Client: The target is bacterial TsaE, a tRNA threonylcarbamoyladenosine biosynthesis protein: MKRVRLKSRSPEETRVLGEALGSFLDRGDVVTVSGELGAGKTCLAQGVALGLGVRDRVTSPTFTIIQEYDGRVPFYHIDLYRLRDAGDLEGLGFEDYIHGDGVVLIEWPGLVEGILPAARLEVEISLPDGENDREILLTPVGPRFEVLLVEFERRAKEIGSLVIACD

The starting minibinder is: MNREELEELLRDLKEILKDYEKYVRKYEKTLKRMKEAGSDSEEIERLEKKIRRYKRIIKFLKKQIEKVEEEIEEQ

Co-folded model of the target and the binder:
Amino acid sequence: MKRVRLKSRSPEETRVLGEALGSFLDRGDVVTVSGELGAGKTCLAQGVALGLGVRDRVTSPTFTIIQEYDGRVPFYHIDLYRLRDAGDLEGLGFEDYIHGDGVVLIEWPGLVEGILPAARLEVEISLPDGENDREILLTPVGPRFEVLLVEFERRAKEIGSLVIACD
Amino acid sequence: MNREELEELLRDLKEILKDYEKYVRKYEKTLKRMKEAGSDSEEIERLEKKIRRYKRIIKFLKKQIEKVEEEIEEQ
């Protein structure tokens, strides 16, 4: 399993990397994004939406948990930060989204890790010394995302992002 | 949360609920026009599914509003 590790020096760089990632995503793909509050998860989500051709302004769906957008395929932006009760996931129809016809991006995926599809992309954003720089670690789960990450890594190098070799 | 914070949350939740109820009413009107026009059955089904998803969000918001109202009353 080959992971990709990138350095992002600004919110704009995070959005550009997200846009590149979004350009490789397609219906049925699930992406999780973890990291501390303020790490840049929503900036990455905005980039992914842009890469999917979403025209609307993308913001974290703090109160609705789920926000739907229209791009070249549906984009479902899910933020589980405020969700306290697993029964509410069932009521919202969470499994219909992750097995559905669009791209799903989940911020704060901890509550749902046990029910995610076997094929998914896991993204972790961290602040490695408390600086403004971010480290973005992408872990492919399943062959679909192993292949996708090879192409994404090539694109990230073309953009001029600092790619740190990973295991 | 203190009472003031709970009351602000309640106002925000109620405003979002109003927005989603408007979206559903709009989509239900669109669905009616599509059925009367004989639109493609896959497009009709997709909109029907979207309406059902939005109604689940509405139900969730109503549940959260009730919880916040109960918490305010306990203060």

Consultant: Every structure and effect on binding here comes from computation, not experiment.

Client: How does Lys50Arg+Phe60Ala look for binding?

Consultant: Promising: predicted binding improves, so this variant becomes the parent. On binder helix 2, Arg50 keeps the salt bridge to target Asp70 and adds Glu68. Ala60 gives up phenylalanine's contacts with target Ile65, Leu83 and Asp88, sitting against Gly91 and Leu92. The binder shifts, and its Asp12 pairs with target Arg82. Less bulk may permit that shift, but neither change is tested alone.

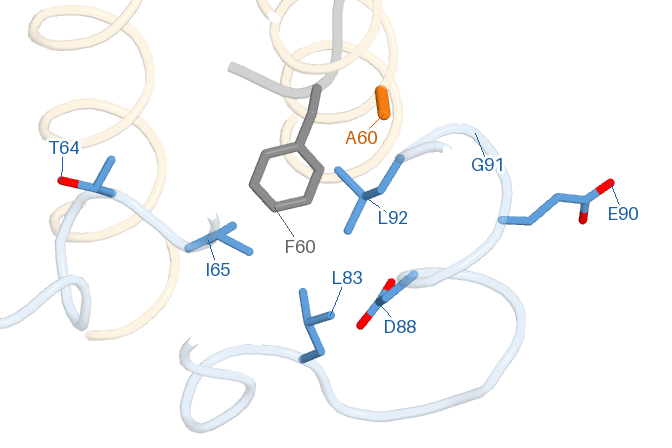
Phe60Ala near target Ile65, Leu83, Gly91 and Leu92, with the old side chain gray, the new one orange and target residues blue. Each close-up shows one of several predicted models, with close polar atoms joined by dashes; the discussion ignores those that don't recur across predictions.

Client: I'm worried Glu8Ala+Arg46Met+Arg53Tyr+Gln64Gly might wreck binding. Should I be?

Consultant: Yes, binding is predicted to worsen sharply, with no reliable placement of the binder. In the parent, Arg53 pairs with target Glu68 and Gln64 hydrogen-bonds to target Asp88's backbone, while binder Glu8 and Arg46 are peripheral. Tyrosine lacks the charge and glycine can destabilize a helix, so either could contribute.

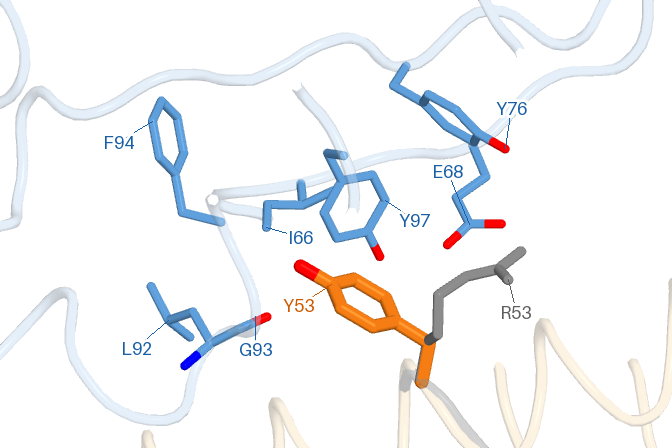
Arg53Tyr, overlaid on the parent's pose, near target Glu68 and Tyr97.

Client: How's binding affected by Leu13Tyr+Glu15Ile+Asp19Asn+Tyr20Arg?

Consultant: Positively, in the prediction, and this is the new parent. On binder helix 1, positions 13, 15 and 19 had little or no target contact. Now Tyr13 hydrogen-bonds to target Asp88 and Arg84's backbone, Ile15 rests against target Phe63, and Asn19 bonds to that residue's backbone. Binder Arg20 keeps tyrosine's bond to the backbone of target Ile66 and adds Thr64's. Exposed backbone seems to welcome these polar partners, though the credit is shared.

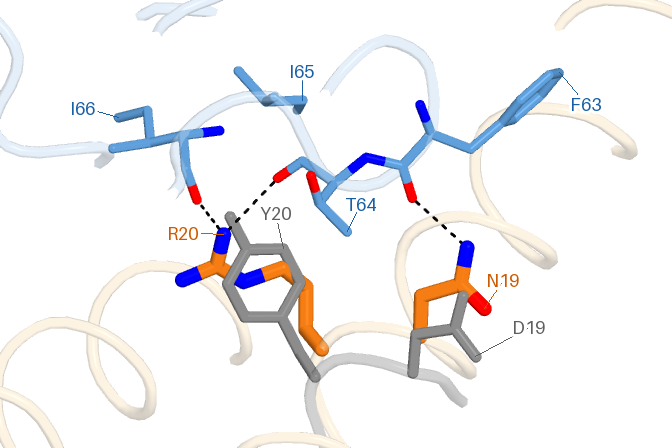
Tyr20Arg and Asp19Asn beside target Phe63, Thr64 and Ile66.

Client: In the model, does Tyr13Glu+Tyr27Phe+Arg53Met+Arg56Met tighten or loosen the complex?

Consultant: It loosens the modelled complex greatly, leaving no trustworthy pose. Methionines cannot replace the salt bridges from binder Arg53 and Arg56 to target Glu68 and Asp96. Binder Glu13 also brings negative charge to where tyrosine met target Asp88, while position 27 had only grazed the target. Poor charge matching is a plausible cause.

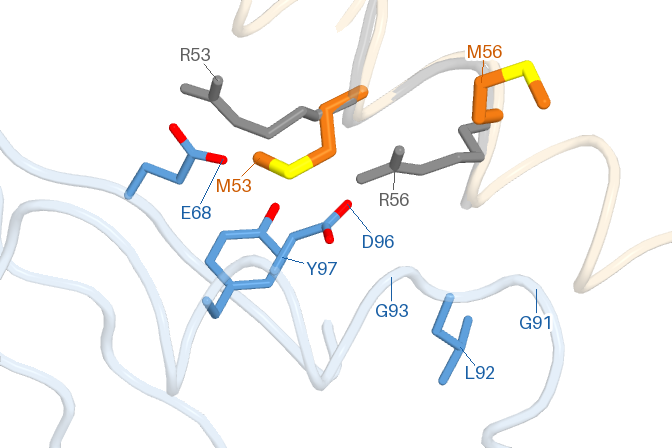
Arg53Met and Arg56Met, overlaid on the parent's pose, near target Glu68 and Asp96.

Client: We're deciding what to keep, so should Tyr23Trp+Val68Leu bind worse than the parent?

Consultant: Yes, it is predicted to be far worse. Binder Tyr23 lay against target Thr64 and Gln67, whereas tryptophan finds no lasting contact, and binder Tyr13 and Asn19 lose their bonds to the target backbone. Binder position 68 only brushes target Arg84 either way, so I suspect the larger ring fits poorly.

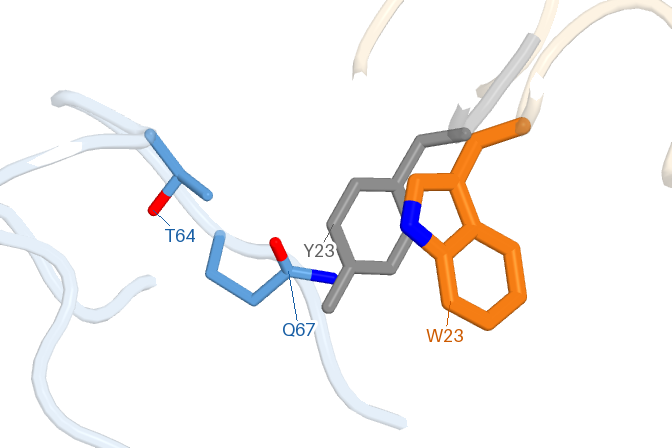
Tyr23Trp beside target Thr64 and Gln67.

Client: How does Arg20Gln+Ser39Asp+Arg50Ile+Gln64Leu look for binding?

Consultant: Unremarkable: predicted binding is about the same, so the parent stays. Binder Gln20 preserves the bonds to target Thr64 and Ile66, suggesting that hydrogen bonding matters more than charge there. Binder Ile50 loses the salt bridges to target Glu68 and Asp70, Leu64 still touches target Asp88, and the loop residue Asp39 stays clear. Gains and losses may cancel.

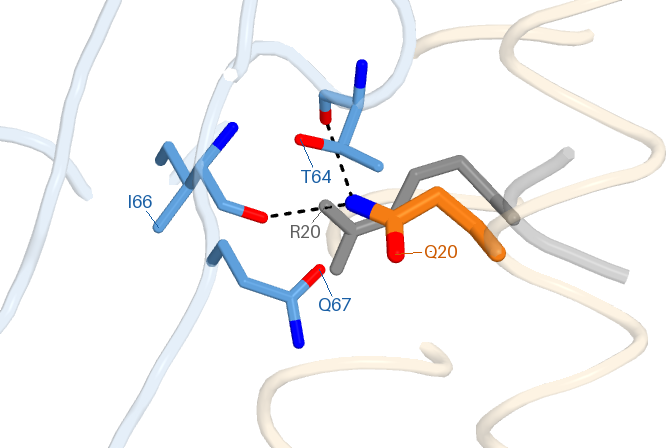
Arg20Gln beside target Thr64, Ile66 and Gln67.

Client: Could Glu28Lys+Lys29Glu+Ile58Val+Gln64Leu wreck binding?

Consultant: No, it is predicted to enhance it, and all four changes carry forward. Only binder Leu64 touches the target, lying against Asp88 as glutamine did. Binder Lys67 regains a salt bridge to target Asp88, and Tyr13 trades its hydrogen bonds to target Arg84 and Asp88 for one to Arg82's backbone. Leucine favors helices, but it also appeared in the previous variant without a net gain, so the cause is unclear.

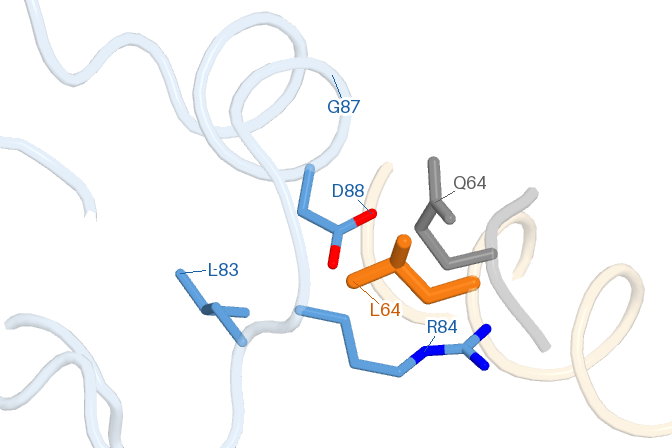
Gln64Leu near target Leu83, Arg84 and Asp88.

Client: How's binding affected by Asp12Asn+Ile16Asn+Arg50Asp+Leu61Arg?

Consultant: Very negatively in the model, which gives no dependable pose. In the parent, Ile16 nestles among target Phe63, Thr64, Ile65 and Arg82, a setting that probably suits polar asparagine badly. Binder Asn12 loses the charge that paired with target Arg82, and Asp50 would face acidic target Glu68 and Asp70. Binder Arg61 adds charge where leucine skimmed target Ile65.

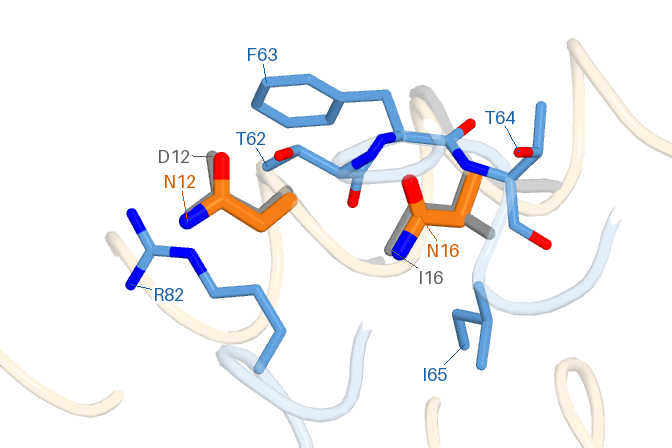
Ile16Asn and Asp12Asn, overlaid on the parent's pose, near target Phe63, Ile65 and Arg82.

Client: Does Tyr13Ile+Tyr54Leu+Arg56Lys+Val68His tighten or loosen the complex?

Consultant: It loosens the modelled complex. Binder Tyr13 and Tyr54 touched target Arg82 and Glu68, respectively, and bonded to their backbones; the shorter replacements, lacking hydroxyls, lose hold. Binder Lys56 keeps the salt bridge to target Asp96 and His68 remains marginal, so the missing tyrosines are the likelier explanation.

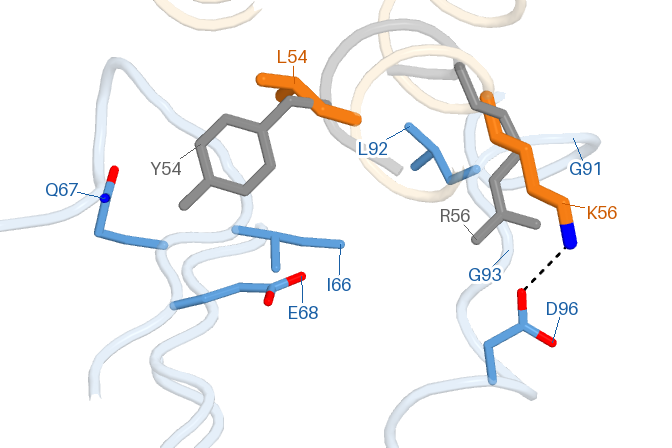
Arg56Lys and Tyr54Leu near target Asp96 and Glu68.

Client: Should Ile15Phe+Asn19Ser+Arg53Tyr+Ile57Phe bind worse than the parent?

Consultant: Yes, much worse, by prediction. Binder Phe15 still meets target Phe63, and Phe57 adds target Ile65 to its contacts with Ile66 and Leu92. But the shorter binder Ser19 misses target Phe63's backbone, and Tyr53 keeps target Tyr97 while losing the Glu68 salt bridge. Extra aromatic bulk apparently cannot make up for those polar links.

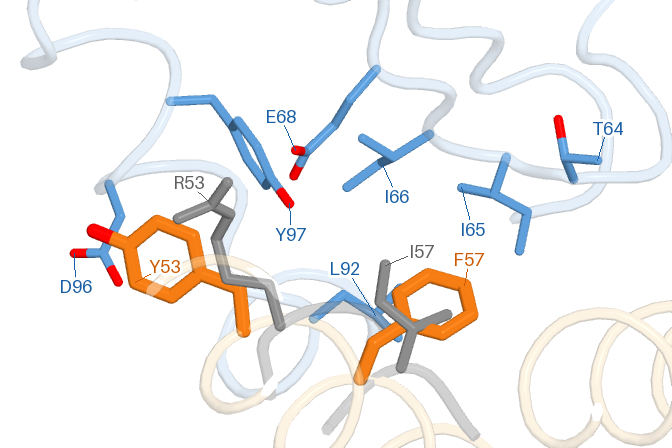
Ile57Phe and Arg53Tyr near target Ile65, Ile66, Glu68, Leu92 and Tyr97.

Client: How does Ile16Ala+Tyr23Met+Tyr27Asn+Ile57Val look for binding?

Consultant: Poor; predicted binding deteriorates badly. Binder Ala16 retains only target Phe63, and Val57 keeps target Leu92 but loses Ile66. Binder Met23 scarcely reaches target Gln67, and Asn27 loses tyrosine's already faint contact. Smaller side chains probably leave the interface underfilled.

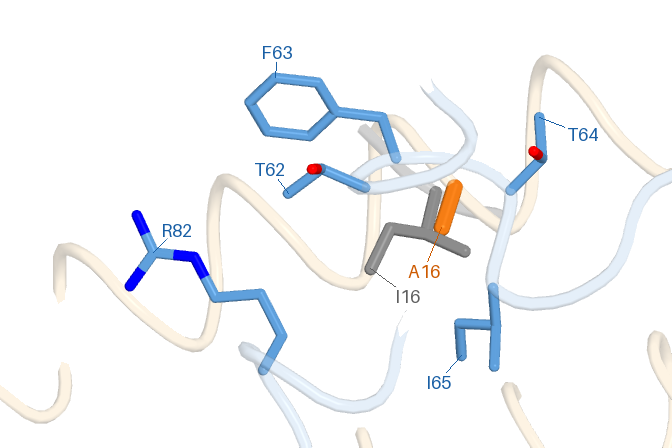
Ile16Ala near target Phe63, Thr64, Ile65 and Arg82.

Client: Should I worry about Tyr23Gln+Arg56Met+Leu61Glu+Lys67Arg?

Consultant: Yes, binding is predicted to fall steeply, and the pose shifts. Binder Met56 lies against target Leu92 and Gly93 instead of pairing with Asp96, and Gln23 hardly meets target Gln67. Binder Arg67 keeps target Asp88 but loses Asp85, while Glu61 puts charge where leucine bordered target Ile65. Any of these could contribute.

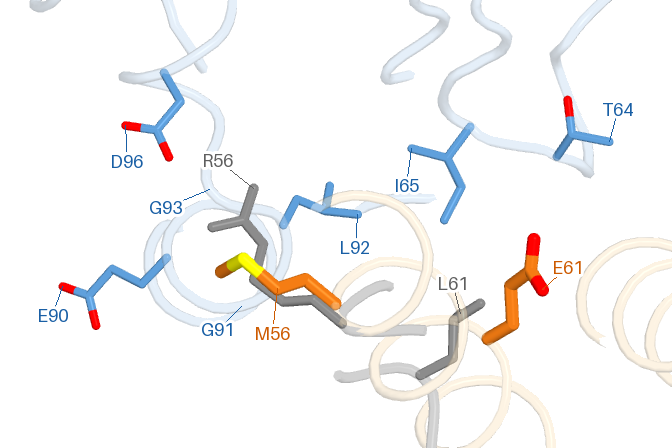
Arg56Met and Leu61Glu near target Thr64, Ile65, Leu92 and Asp96.

Client: How's binding affected by Met1Ala+Tyr54Leu+Leu64Val+Lys67Asp?

Consultant: The predicted effect is strongly negative. Binder Leu54 again loses target Glu68, and Asp67 gives up lysine's salt bridges to target Asp85 and Asp88, which would tend to repel it. Binder Val64 still touches target Asp88 and Met1 was marginal, so positions 54 and 67 seem more responsible.

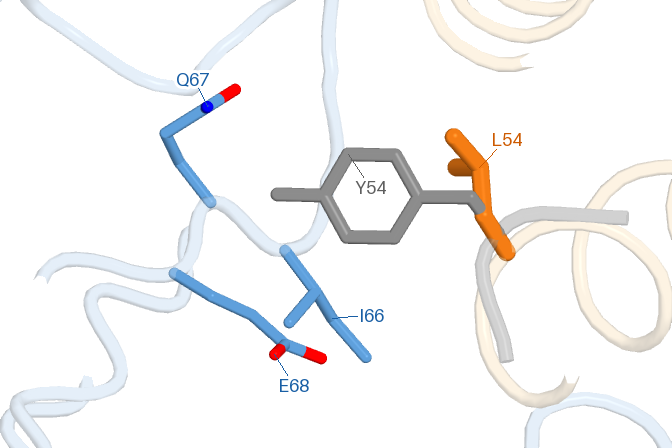
Tyr54Leu beside target Ile66, Gln67 and Glu68.

Client: Does Met1Arg+Asp12Ser+Ile16Leu+Arg56Ala tighten or loosen the complex?

Consultant: It loosens the modelled complex considerably. Binder Ser12 and Ala56 forfeit the salt bridges to target Arg82 and Asp96, and Arg1 sits beside the like-charged target Arg84. The binder moves, with its Ser12 bonding to target Phe63's backbone and its Leu16 leaving isoleucine's niche for target Ile66. The lost charge pairs may have held it in register.

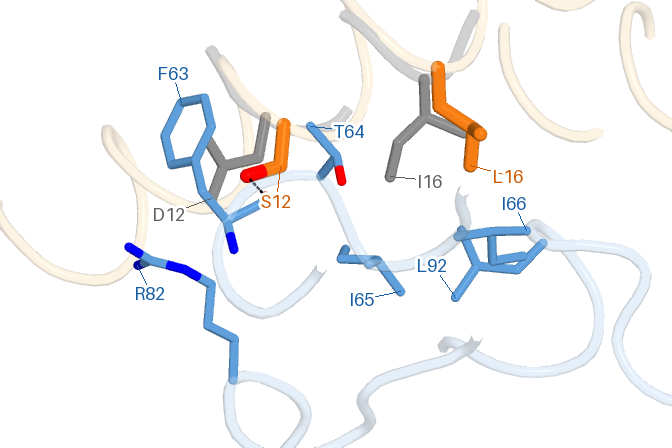
Ile16Leu and Asp12Ser, with the parent overlaid on the new pose, near target Phe63, Ile65, Ile66 and Arg82.

Client: Should Ile16Met+Asn19Tyr+Tyr54Glu+Arg56Trp bind worse than the parent?

Consultant: Yes, the prediction is far worse. Binder Met16 keeps most of isoleucine's contacts, but Tyr19, Glu54 and Trp56 lose the links to target Phe63, Glu68 and Asp96, respectively. The rings seem poor substitutes for those polar groups, and binder Glu54 may be repelled by target Glu68.

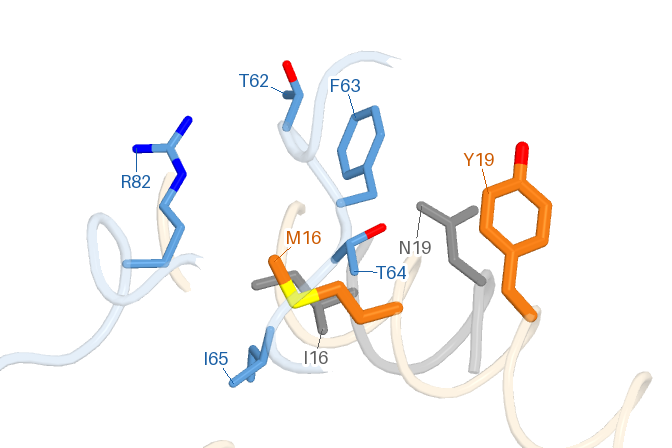
Ile16Met and Asn19Tyr near target Phe63, Thr64, Ile65 and Arg82.

Client: Which design comes out best?

Consultant: The one combining Lys50Arg+Phe60Ala, Leu13Tyr+Glu15Ile+Asp19Asn+Tyr20Arg and Glu28Lys+Lys29Glu+Ile58Val+Gln64Leu. It has a confidently modelled interface and is predicted to bind far better than the start.

Its sequence is: MNREELEELLRDYKIILKNREKYVRKYKETLKRMKEAGSDSEEIERLEKRIRRYKRIVKALKKLIEKVEEEIEEQ

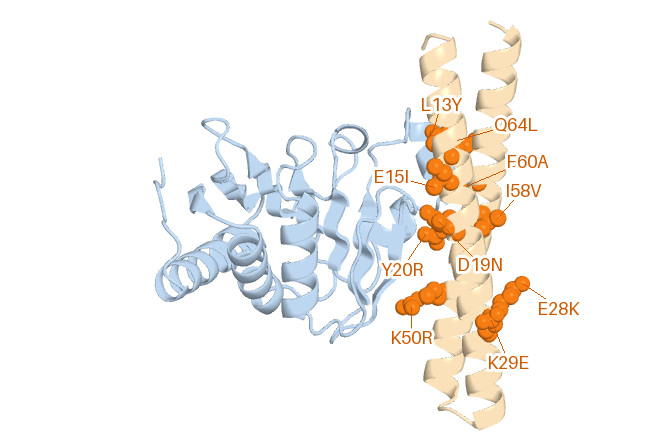
The final complex, with the target pale blue, the binder pale orange and side chains that differ from the start as orange spheres.

Client: What does this target want from a binder?

Consultant: The predictions favor a snug hydrophobic center edged with hydrogen bonds and matched charges, though grouped changes make each preference an inference.

On binder helix 1, they favor Ile15 and Ile16 against target Phe63, Tyr23 against Gln67, and Asp12 and Tyr13 at Arg82. The backbone of target Phe63, Thr64 and Ile66 suits hydrogen-bonding partners: asparagine at binder position 19, and arginine or glutamine at 20.

On helix 2, they favor Ile57 and a small Ala60 against target Leu92, with Tyr54 at Glu68. Positive side chains at binder positions 53, 56 and 67 match target Glu68, Asp96 and the Asp85/Asp88 pair, respectively; Arg50 appears more replaceable.

They argue against acids facing those acidic patches, shrinking binder Ile16, replacing the interface tyrosines, and trading polar links for hydrophobic bulk.